User: The target is a glyoxalase/fosfomycin resistance/dioxygenase domain-containing protein from Bacillota.

Target sequence: MILGVHHISFIVSSEKCVEFYKILGFTEFYRKERAYDLIILLEGYGIQLELFVDPRHPKRAEAMDEPLGLRHMAFKVANIECEIERLSNACNLQLDHELQVDKISADWIGERYVFIRDLDGNVVELHE

Starting nanobody, numbered sequentially: EVQLVESGGGLVQAGGSLRLSCVASGITVSGRKMAWYRQPPGNERDWVATIGTTEIDYADSVKGRFTVSRDNAKNTLYLQMNSLEPEDTATYYCWDYRDGIWGQGTLVTVSS

The predicted pose of the binder on its target:
């Protein structure tokens, strides 16, 4: 019997990108140095993130040529504008990074969402 | 601003030696996980060696021939390359795992 989602795993280019996910509210609980990469495990919101810090990988495809497969993670938020302000301030102060924020839109059933991007350009959705 | 600048590349005969340097600014190399990568012509970047917080690791293809080290006083990472082979021909880059910064690279050409 499947009991739920255990983790989501992906590759990032640097520890600075891992810090972005900590700003989102995840907490690091494990790390391991390997010869060519660094593995960092985060937990929050009932799931884990398994992050591989490994610069050997190409960036995800951009623009209109999305590959088949997973598109992005979406996080439930109480208020989009408040989260954009909080995340923008934290990214600027802690990462010296200007948060990339798209236009706030309505989904298929009229609920509000917005796309933001991590330091590697991976899409993250904030959804009310 | 974090910056990494590689140098020491050039043309060398097979069996020869070169020492590459990576001078860092905006970060301190001491105690930091850093690596050397290389990109052969027309290929992807390959891992060469890592100097981690406690350990040093090498790719099998260079083990015993290459040595990575750092000079904390000069804020510099080194790659000593001995017994060079034509297959070592590549642009060599240093890398910092924390900030994710590449240098501009230094070209090594090994002729037979």
């Amino acid at each position: 019997m499947i009991l739920g989602v255990h983790h989501i795993s992906f590759i990032v280019s640097s520890e600075k990108c891992v810090e972005f996910y900590k700003i989102l509210g995840f907490t690091e609980f494990y790390r391991k140095e390997r010869a060519y990469d660094l593995i960092i495990l985060l937990e929050g919101y009932g799931i884990q993130l398994e992050l591989f810090v490994d610069p050997r990988h190409p960036k995800r495809a951009e623009a209109m040529d999305e590959p088949l497969g997973l598109r992005h993670m979406a996080f439930k938020v109480a208020n989009i504008e408040c989260e954009i302000e909080r995340l923008s301030n934290a990214c600027n102060l802690q990462l010296d990074h200007e948060l990339q924020v798209d236009k706030i839109s309505a989904d298929w059933i009229g609920e509000r969402y917005v796309f933001i991007r991590d330091l590697d350009g991976n899409v993250v959705e904030l959804h009310e | 601003e974090v910056q990494l600048v590689e140098s020491g590349g050039g043309l060398v005969q097979a069996g020869g030696s070169l020492r590459l340097s990576c001078v860092a600014s905006g970060i301190t190399v001491s105690g930091r996980k850093m690596a050397w990568y290389r990109q052969p012509p027309g290929n992807e970047r390959d891992w060469v060696a890592t100097i981690g917080t406690t350990e040093i690791d090498y790719a099998d293809s260079v083990k015993g021939r290459f040595t990575v080290s750092r000079d904390n006083a000069k804020n510099t990472l080194y790659l000593q390359m001995n017994s060079l082979e034509p297959e070592d021909t590549a642009t060599y880059y240093c890398w910092d795992y924390r900030d994710g910064i590449w240098g501009q690279g230094t070209l090594v050409t090994v002729s037979s």

Model: All structures and binding outcomes here are computed predictions, not measurements.

User: The first trial puts leucine in place of the binder's Gly52, a CDR2 residue that grazes the target's Glu33. Is it predicted to retain, exceed or fall short of the starting design's binding?

Model: It falls short. Leucine still only grazes Glu33, while the binder's Thr53 loses its hydrogen bonds to that residue and the binder's Lys33 stops resting against it. The added bulk probably displaces these neighbors.

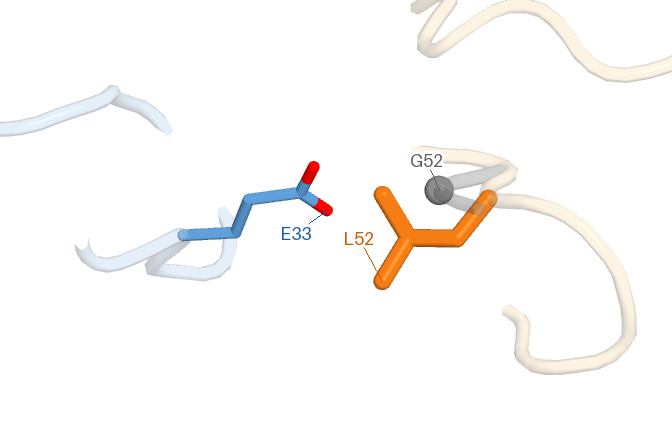
Leucine in place of Gly52 near Glu33, with the old side chain gray, the new one orange and target residues blue. Dashes in these pictures mark polar contacts in a single prediction; the description keeps to bonds found in a majority of the models.

User: The binder's Tyr97, in CDR3, lies against the target's Tyr36, Asp37 and Pro55, hydrogen-bonds to Tyr36's backbone and pairs backbones with Glu15. Is tryptophan in its place a predicted gain or loss?

Model: Seemingly a loss. Tryptophan trades Pro55 for the target's Val53 and drops the bond to Tyr36, and the binder's Lys33 loses its salt bridge to the target's Glu33. The larger ring may fit awkwardly.

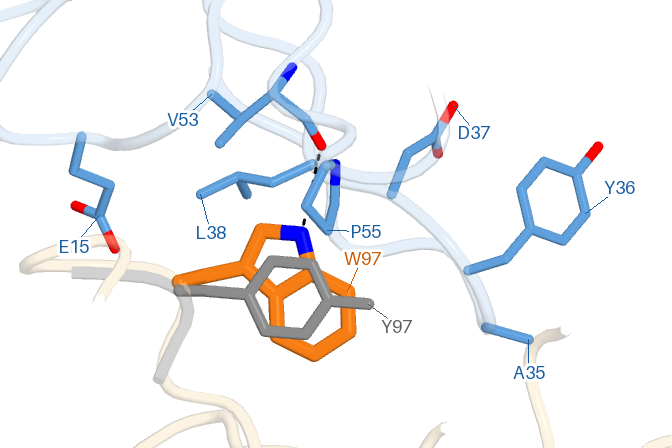
Tryptophan in place of Tyr97, with target residues including Tyr36, Val53 and Pro55.

User: How does phenylalanine in place of that same Tyr97 stack up against the running best?

Model: Roughly level in the predictions, so tyrosine stays. Phenylalanine keeps the target's Glu15, Tyr36 and Asp37 as partners and swaps Pro55 for Leu38, while the binder's Asp99 reaches the target's Lys16. The hydrogen bond to Tyr36 disappears, suggesting that the ring matters more than the hydroxyl.

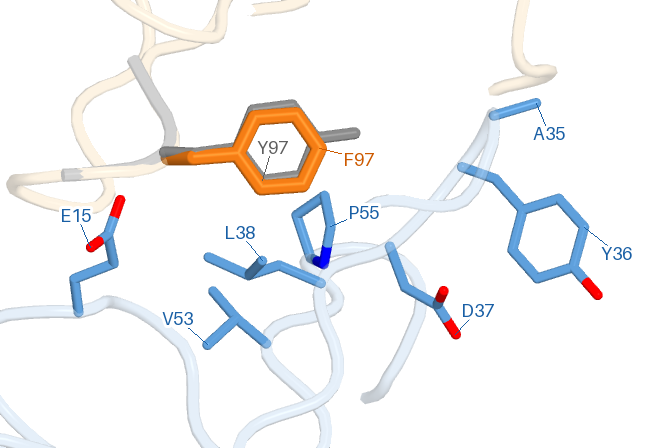
Phenylalanine in place of Tyr97, with target residues including Tyr36, Asp37 and Leu38.

User: The binder's Trp95, in CDR3, touches the target's Ser13 and Pro55. Tell me what phenylalanine in its place does to predicted affinity.

Model: It raises it, making this the running best. Phenylalanine gives up Ser13 but keeps Pro55, and the binder's Lys33 gains a hydrogen bond to the backbone of the target's Asp37. A smaller hydrophobic group may let the surfaces settle together more easily.

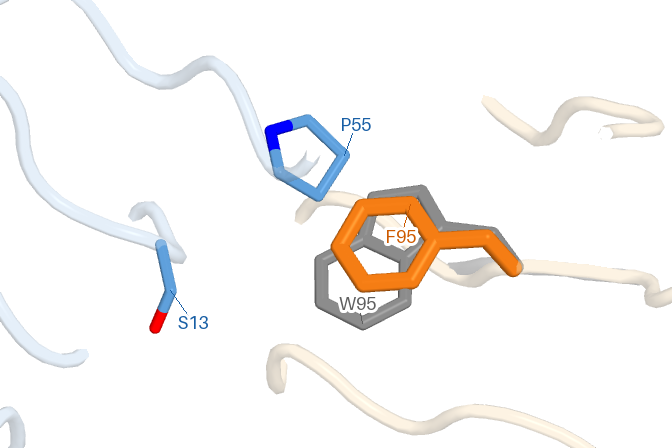
Phenylalanine in place of Trp95, with the target's Ser13 and Pro55.

User: The binder's Tyr97 now rests against the target's Tyr36 and Pro55, its hydrogen bonds intact. Does isoleucine in its place raise, lower or preserve predicted binding?

Model: It lowers it sharply, and the variant has no reliable placement on the target. A short, branched side chain probably cannot substitute for a flat ring.

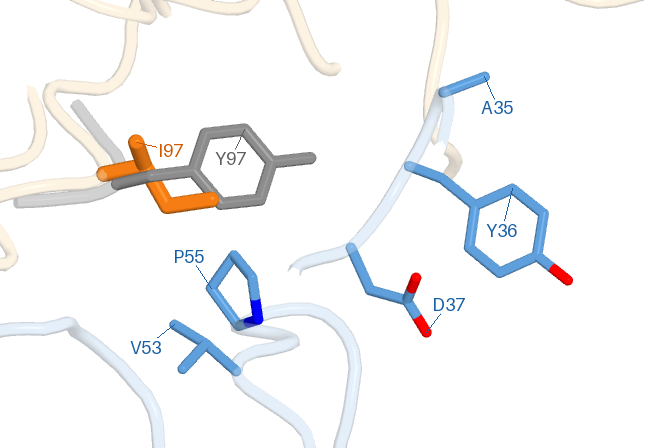
Isoleucine in place of Tyr97, with target residues including Tyr36, Asp37 and Pro55.

User: The binder's Thr54, in CDR2, just brushes the target's Glu33. With histidine in its place, does predicted binding retain, exceed or fall short of the running best's level?

Model: It retains about that level, and threonine stays. Histidine makes no consistent contact with the target, so this position seems peripheral.

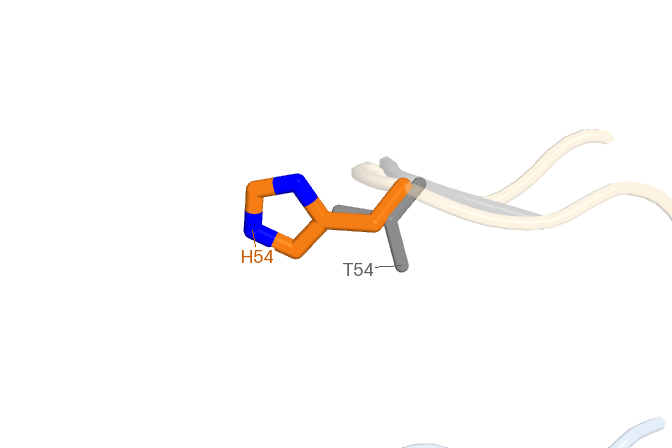
Histidine in place of Thr54, with no target residue near enough to draw.

User: The binder's Gly100, in CDR3, lightly touches the target's Ser13 and Ser14. Is arginine in its place a predicted gain or loss?

Model: Seemingly a large loss, with no dependable bound arrangement. There may be no room for a side chain, or the loop may need a backbone shape that glycine adopts most easily.

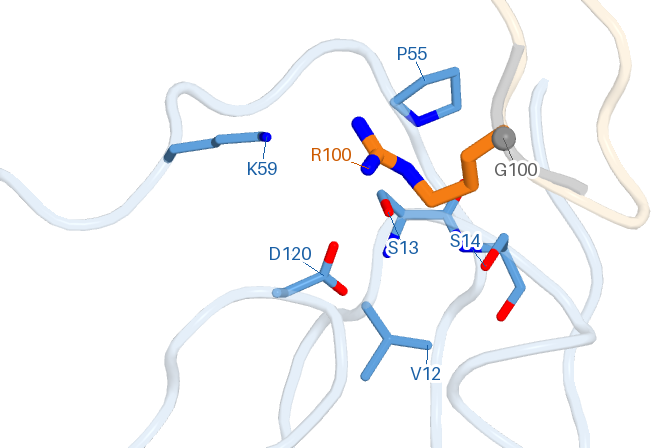
Arginine in place of Gly100, laid onto the earlier design's pose, with target residues including Ser13, Ser14 and Pro55.

User: The binder's Thr50, in CDR2, hydrogen-bonds to the backbone of the target's Ala35. How does alanine in its place stack up against the running best?

Model: Ahead of it in the predictions, so alanine is carried forward alongside Phe95. It only skims Ala35, but the binder's Lys33 now bonds to that backbone, giving up its bond to the target's Asp37 and its packing against the target's Glu33. Trimming threonine plausibly lets lysine take over as the donor.

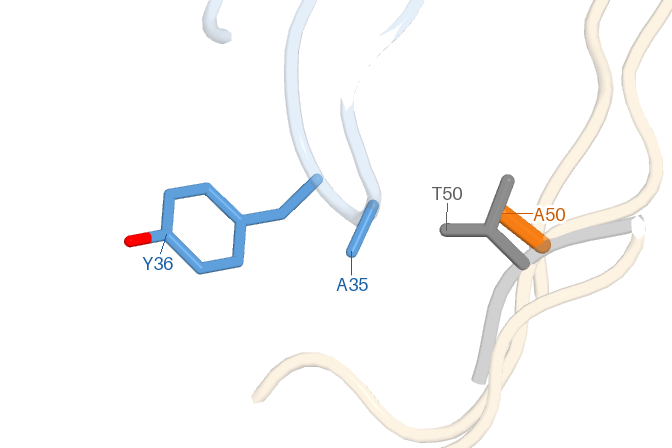
Alanine in place of Thr50, with the target's Ala35 and Tyr36.

User: The binder's Gly52 still grazes the target's Glu33. Tell me what proline in its place does to predicted affinity.

Model: It lowers it. Proline sits against Glu33, and the binder's Lys33 regains packing and a salt bridge there, though the binder's Thr53 loses its packing. Those contacts don't explain the drop. Since leucine also hurts, the loop may need glycine's small size or flexibility.

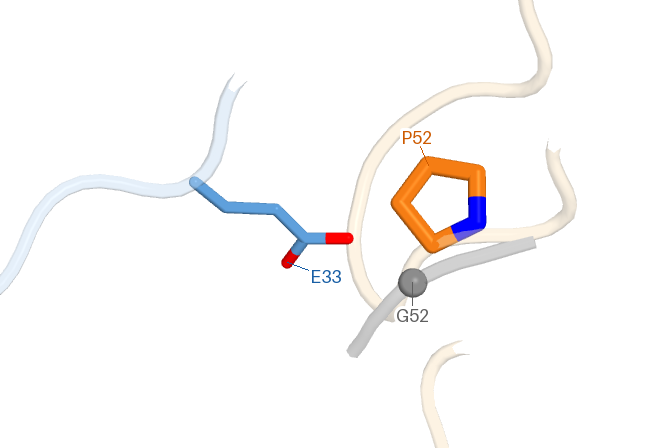
Proline in place of Gly52, with the target's Glu33.

User: Does leucine in place of the binder's Tyr97, which touches the target's Glu15, Tyr36 and Pro55, raise, lower or preserve predicted binding?

Model: It lowers it greatly. Only the backbone pairing with Glu15 survives. Together with the other substitutions here, this suggests that hydrophobicity is not enough and the site prefers a six-membered aromatic ring.

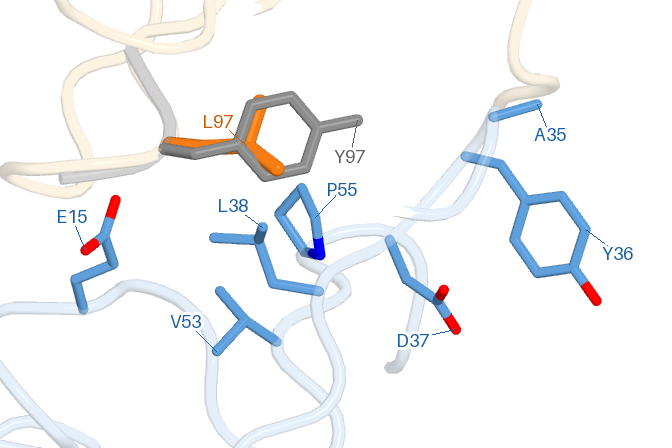
Leucine in place of Tyr97, with target residues including Glu15, Tyr36 and Pro55.

User: Take leucine in place of the binder's Gly100, beside the target's Ser13 and Ser14. Is it predicted to retain, exceed or fall short of the running best's binding?

Model: It falls far short, with no trustworthy docked position. Charged and nonpolar side chains both fare badly here, which points to crowding or backbone shape more than to charge.

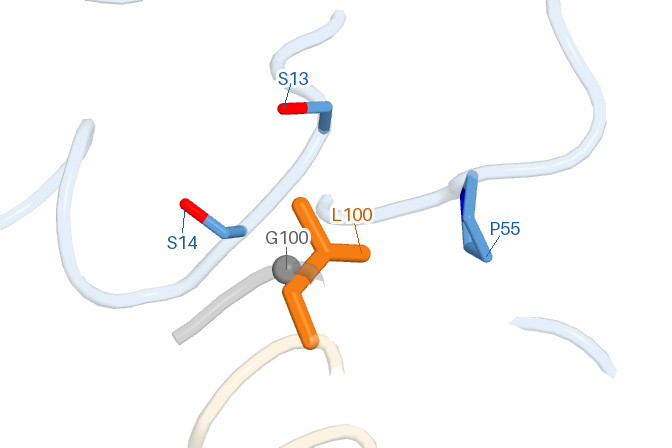
Leucine in place of Gly100, with the target's Ser13, Ser14 and Pro55.

User: The binder's Ala50 skims the target's Ala35. Is leucine in its place a predicted gain or loss?

Model: Seemingly a large loss. Leucine presses against Ala35, while the binder's Lys33 loses its bond to that backbone and returns to the target's Glu33 and Asp37. With alanine ahead of both threonine and leucine, this space seems best left open for the lysine.

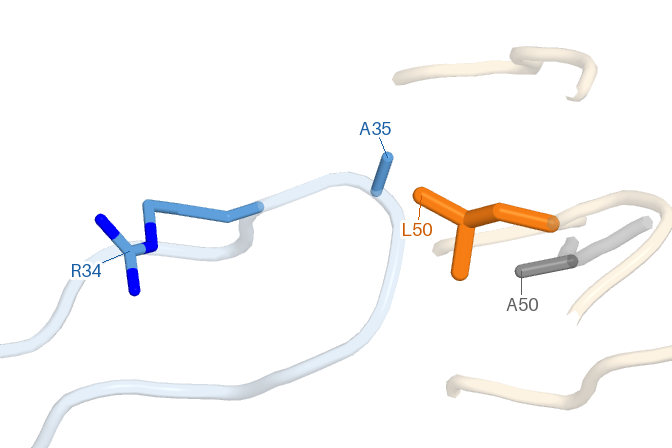
Leucine in place of Ala50, with the target's Arg34 and Ala35.

User: The binder's Lys33, in CDR1, hydrogen-bonds to the backbones of the target's Arg34 and Ala35 and lies against Leu38. How does leucine in its place stack up against the running best?

Model: Far behind it in the predictions. Leucine rests against the target's Glu33, and the binder's Trp47 picks up a bond to Ala35's backbone. A nonpolar side chain cannot donate hydrogen bonds to backbone carbonyls as lysine does, which likely explains the cost.

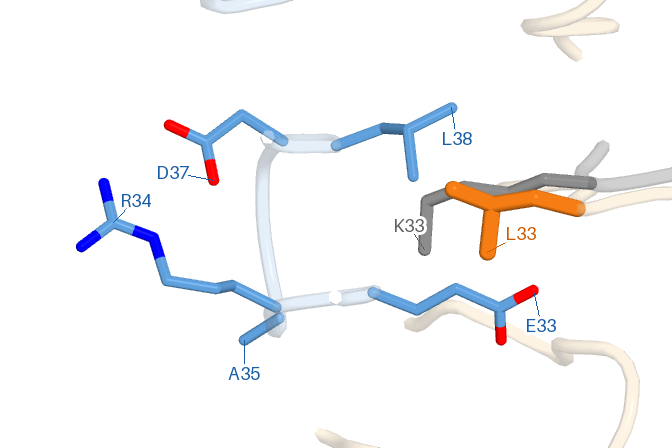
Leucine in place of Lys33, with target residues including Glu33, Arg34 and Ala35.

User: The binder's Glu55, in CDR2, makes slight contact with the target's Glu33. Tell me what histidine in its place does to predicted affinity.

Model: It leaves it about unchanged, so glutamate stays. Histidine nestles against Glu33 and hydrogen-bonds to its backbone, but contacts at this apparent edge may be worth little.

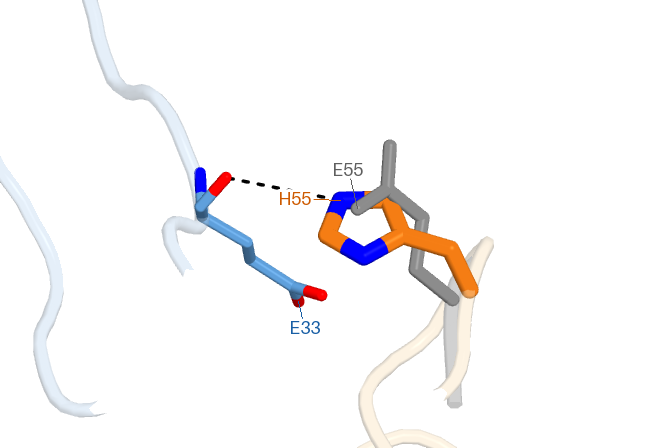
Histidine in place of Glu55, with the target's Glu33.

User: Does lysine in place of that same Glu55 raise, lower or preserve predicted binding?

Model: It roughly preserves it, and glutamate again stays. Lysine brushes the target's Glu33, Arg34 and Ala35 without forming a salt bridge, and the binder's Thr53 loses its packing against Glu33. Charge seems unimportant here.

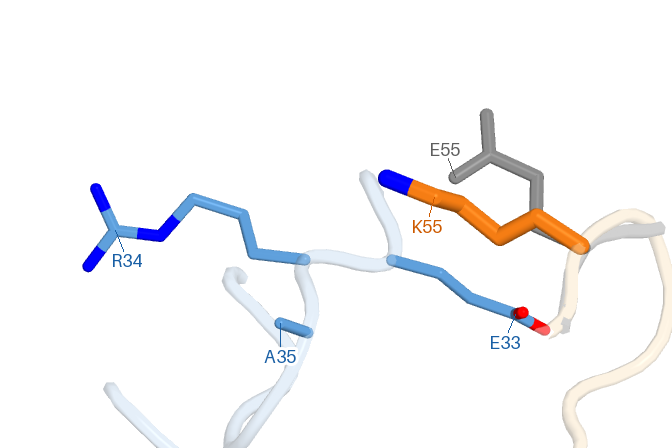
Lysine in place of Glu55, with the target's Glu33, Arg34 and Ala35.

User: The binder's Phe95 rests against the target's Pro55. With valine in its place, does predicted binding retain, exceed or fall short of the running best's level?

Model: It retains about that level, so phenylalanine stays. Valine still reaches Pro55, although the binder's Tyr37 no longer does. This position apparently needs no ring, just a hydrophobic group smaller than tryptophan.

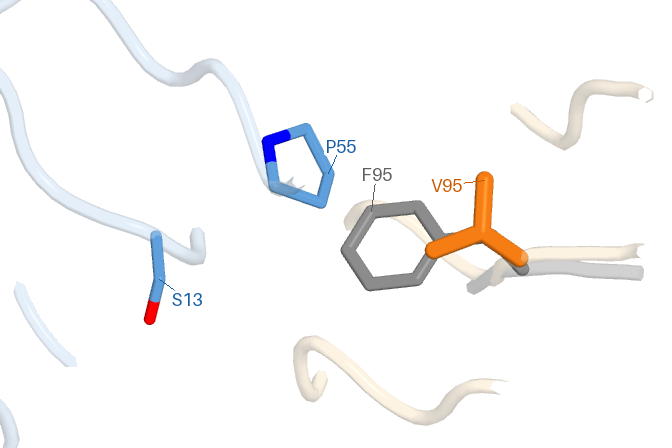
Valine in place of Phe95, with the target's Ser13 and Pro55.

User: Which design is best overall, and what does this target want from a binder?

Model: The best has phenylalanine in place of Trp95 and alanine in place of Thr50. It is predicted to bind far better than the start, with moderate confidence in the modelled interface.

Its sequence: EVQLVESGGGLVQAGGSLRLSCVASGITVSGRKMAWYRQPPGNERDWVAAIGTTEIDYADSVKGRFTVSRDNAKNTLYLQMNSLEPEDTATYYCFDYRDGIWGQGTLVTVSS

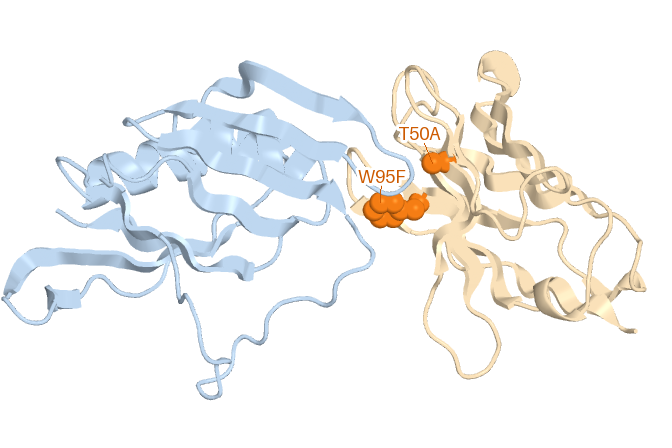
The final complex, with the target pale blue, the binder pale orange and the side chains that differ from the start as orange spheres.

The predictions favor tyrosine or phenylalanine at binder position 97, against the target's Tyr36, and lysine at binder position 33, bonding to the backbones of the target's Arg34 and Ala35. They also favor modest size nearby in the binder: alanine at 50, and phenylalanine or valine at 95, facing the target's Pro55.

Other binder residues support the interface, though no substitution tests them. Tyr37 and Trp102 flank the target's Pro55, Trp47 covers its Ala35 and Tyr36, Thr53 bonds to its Glu33, and Arg98 pairs backbones with its Glu15 and Lys16. Binder positions 54 and 55 tolerate the polar substitutions tried.

On the binder, the predictions argue against replacing Gly52 or Gly100, adding bulk at 50, making 33 nonpolar, putting an aliphatic side chain at 97, or using tryptophan at 95 or 97.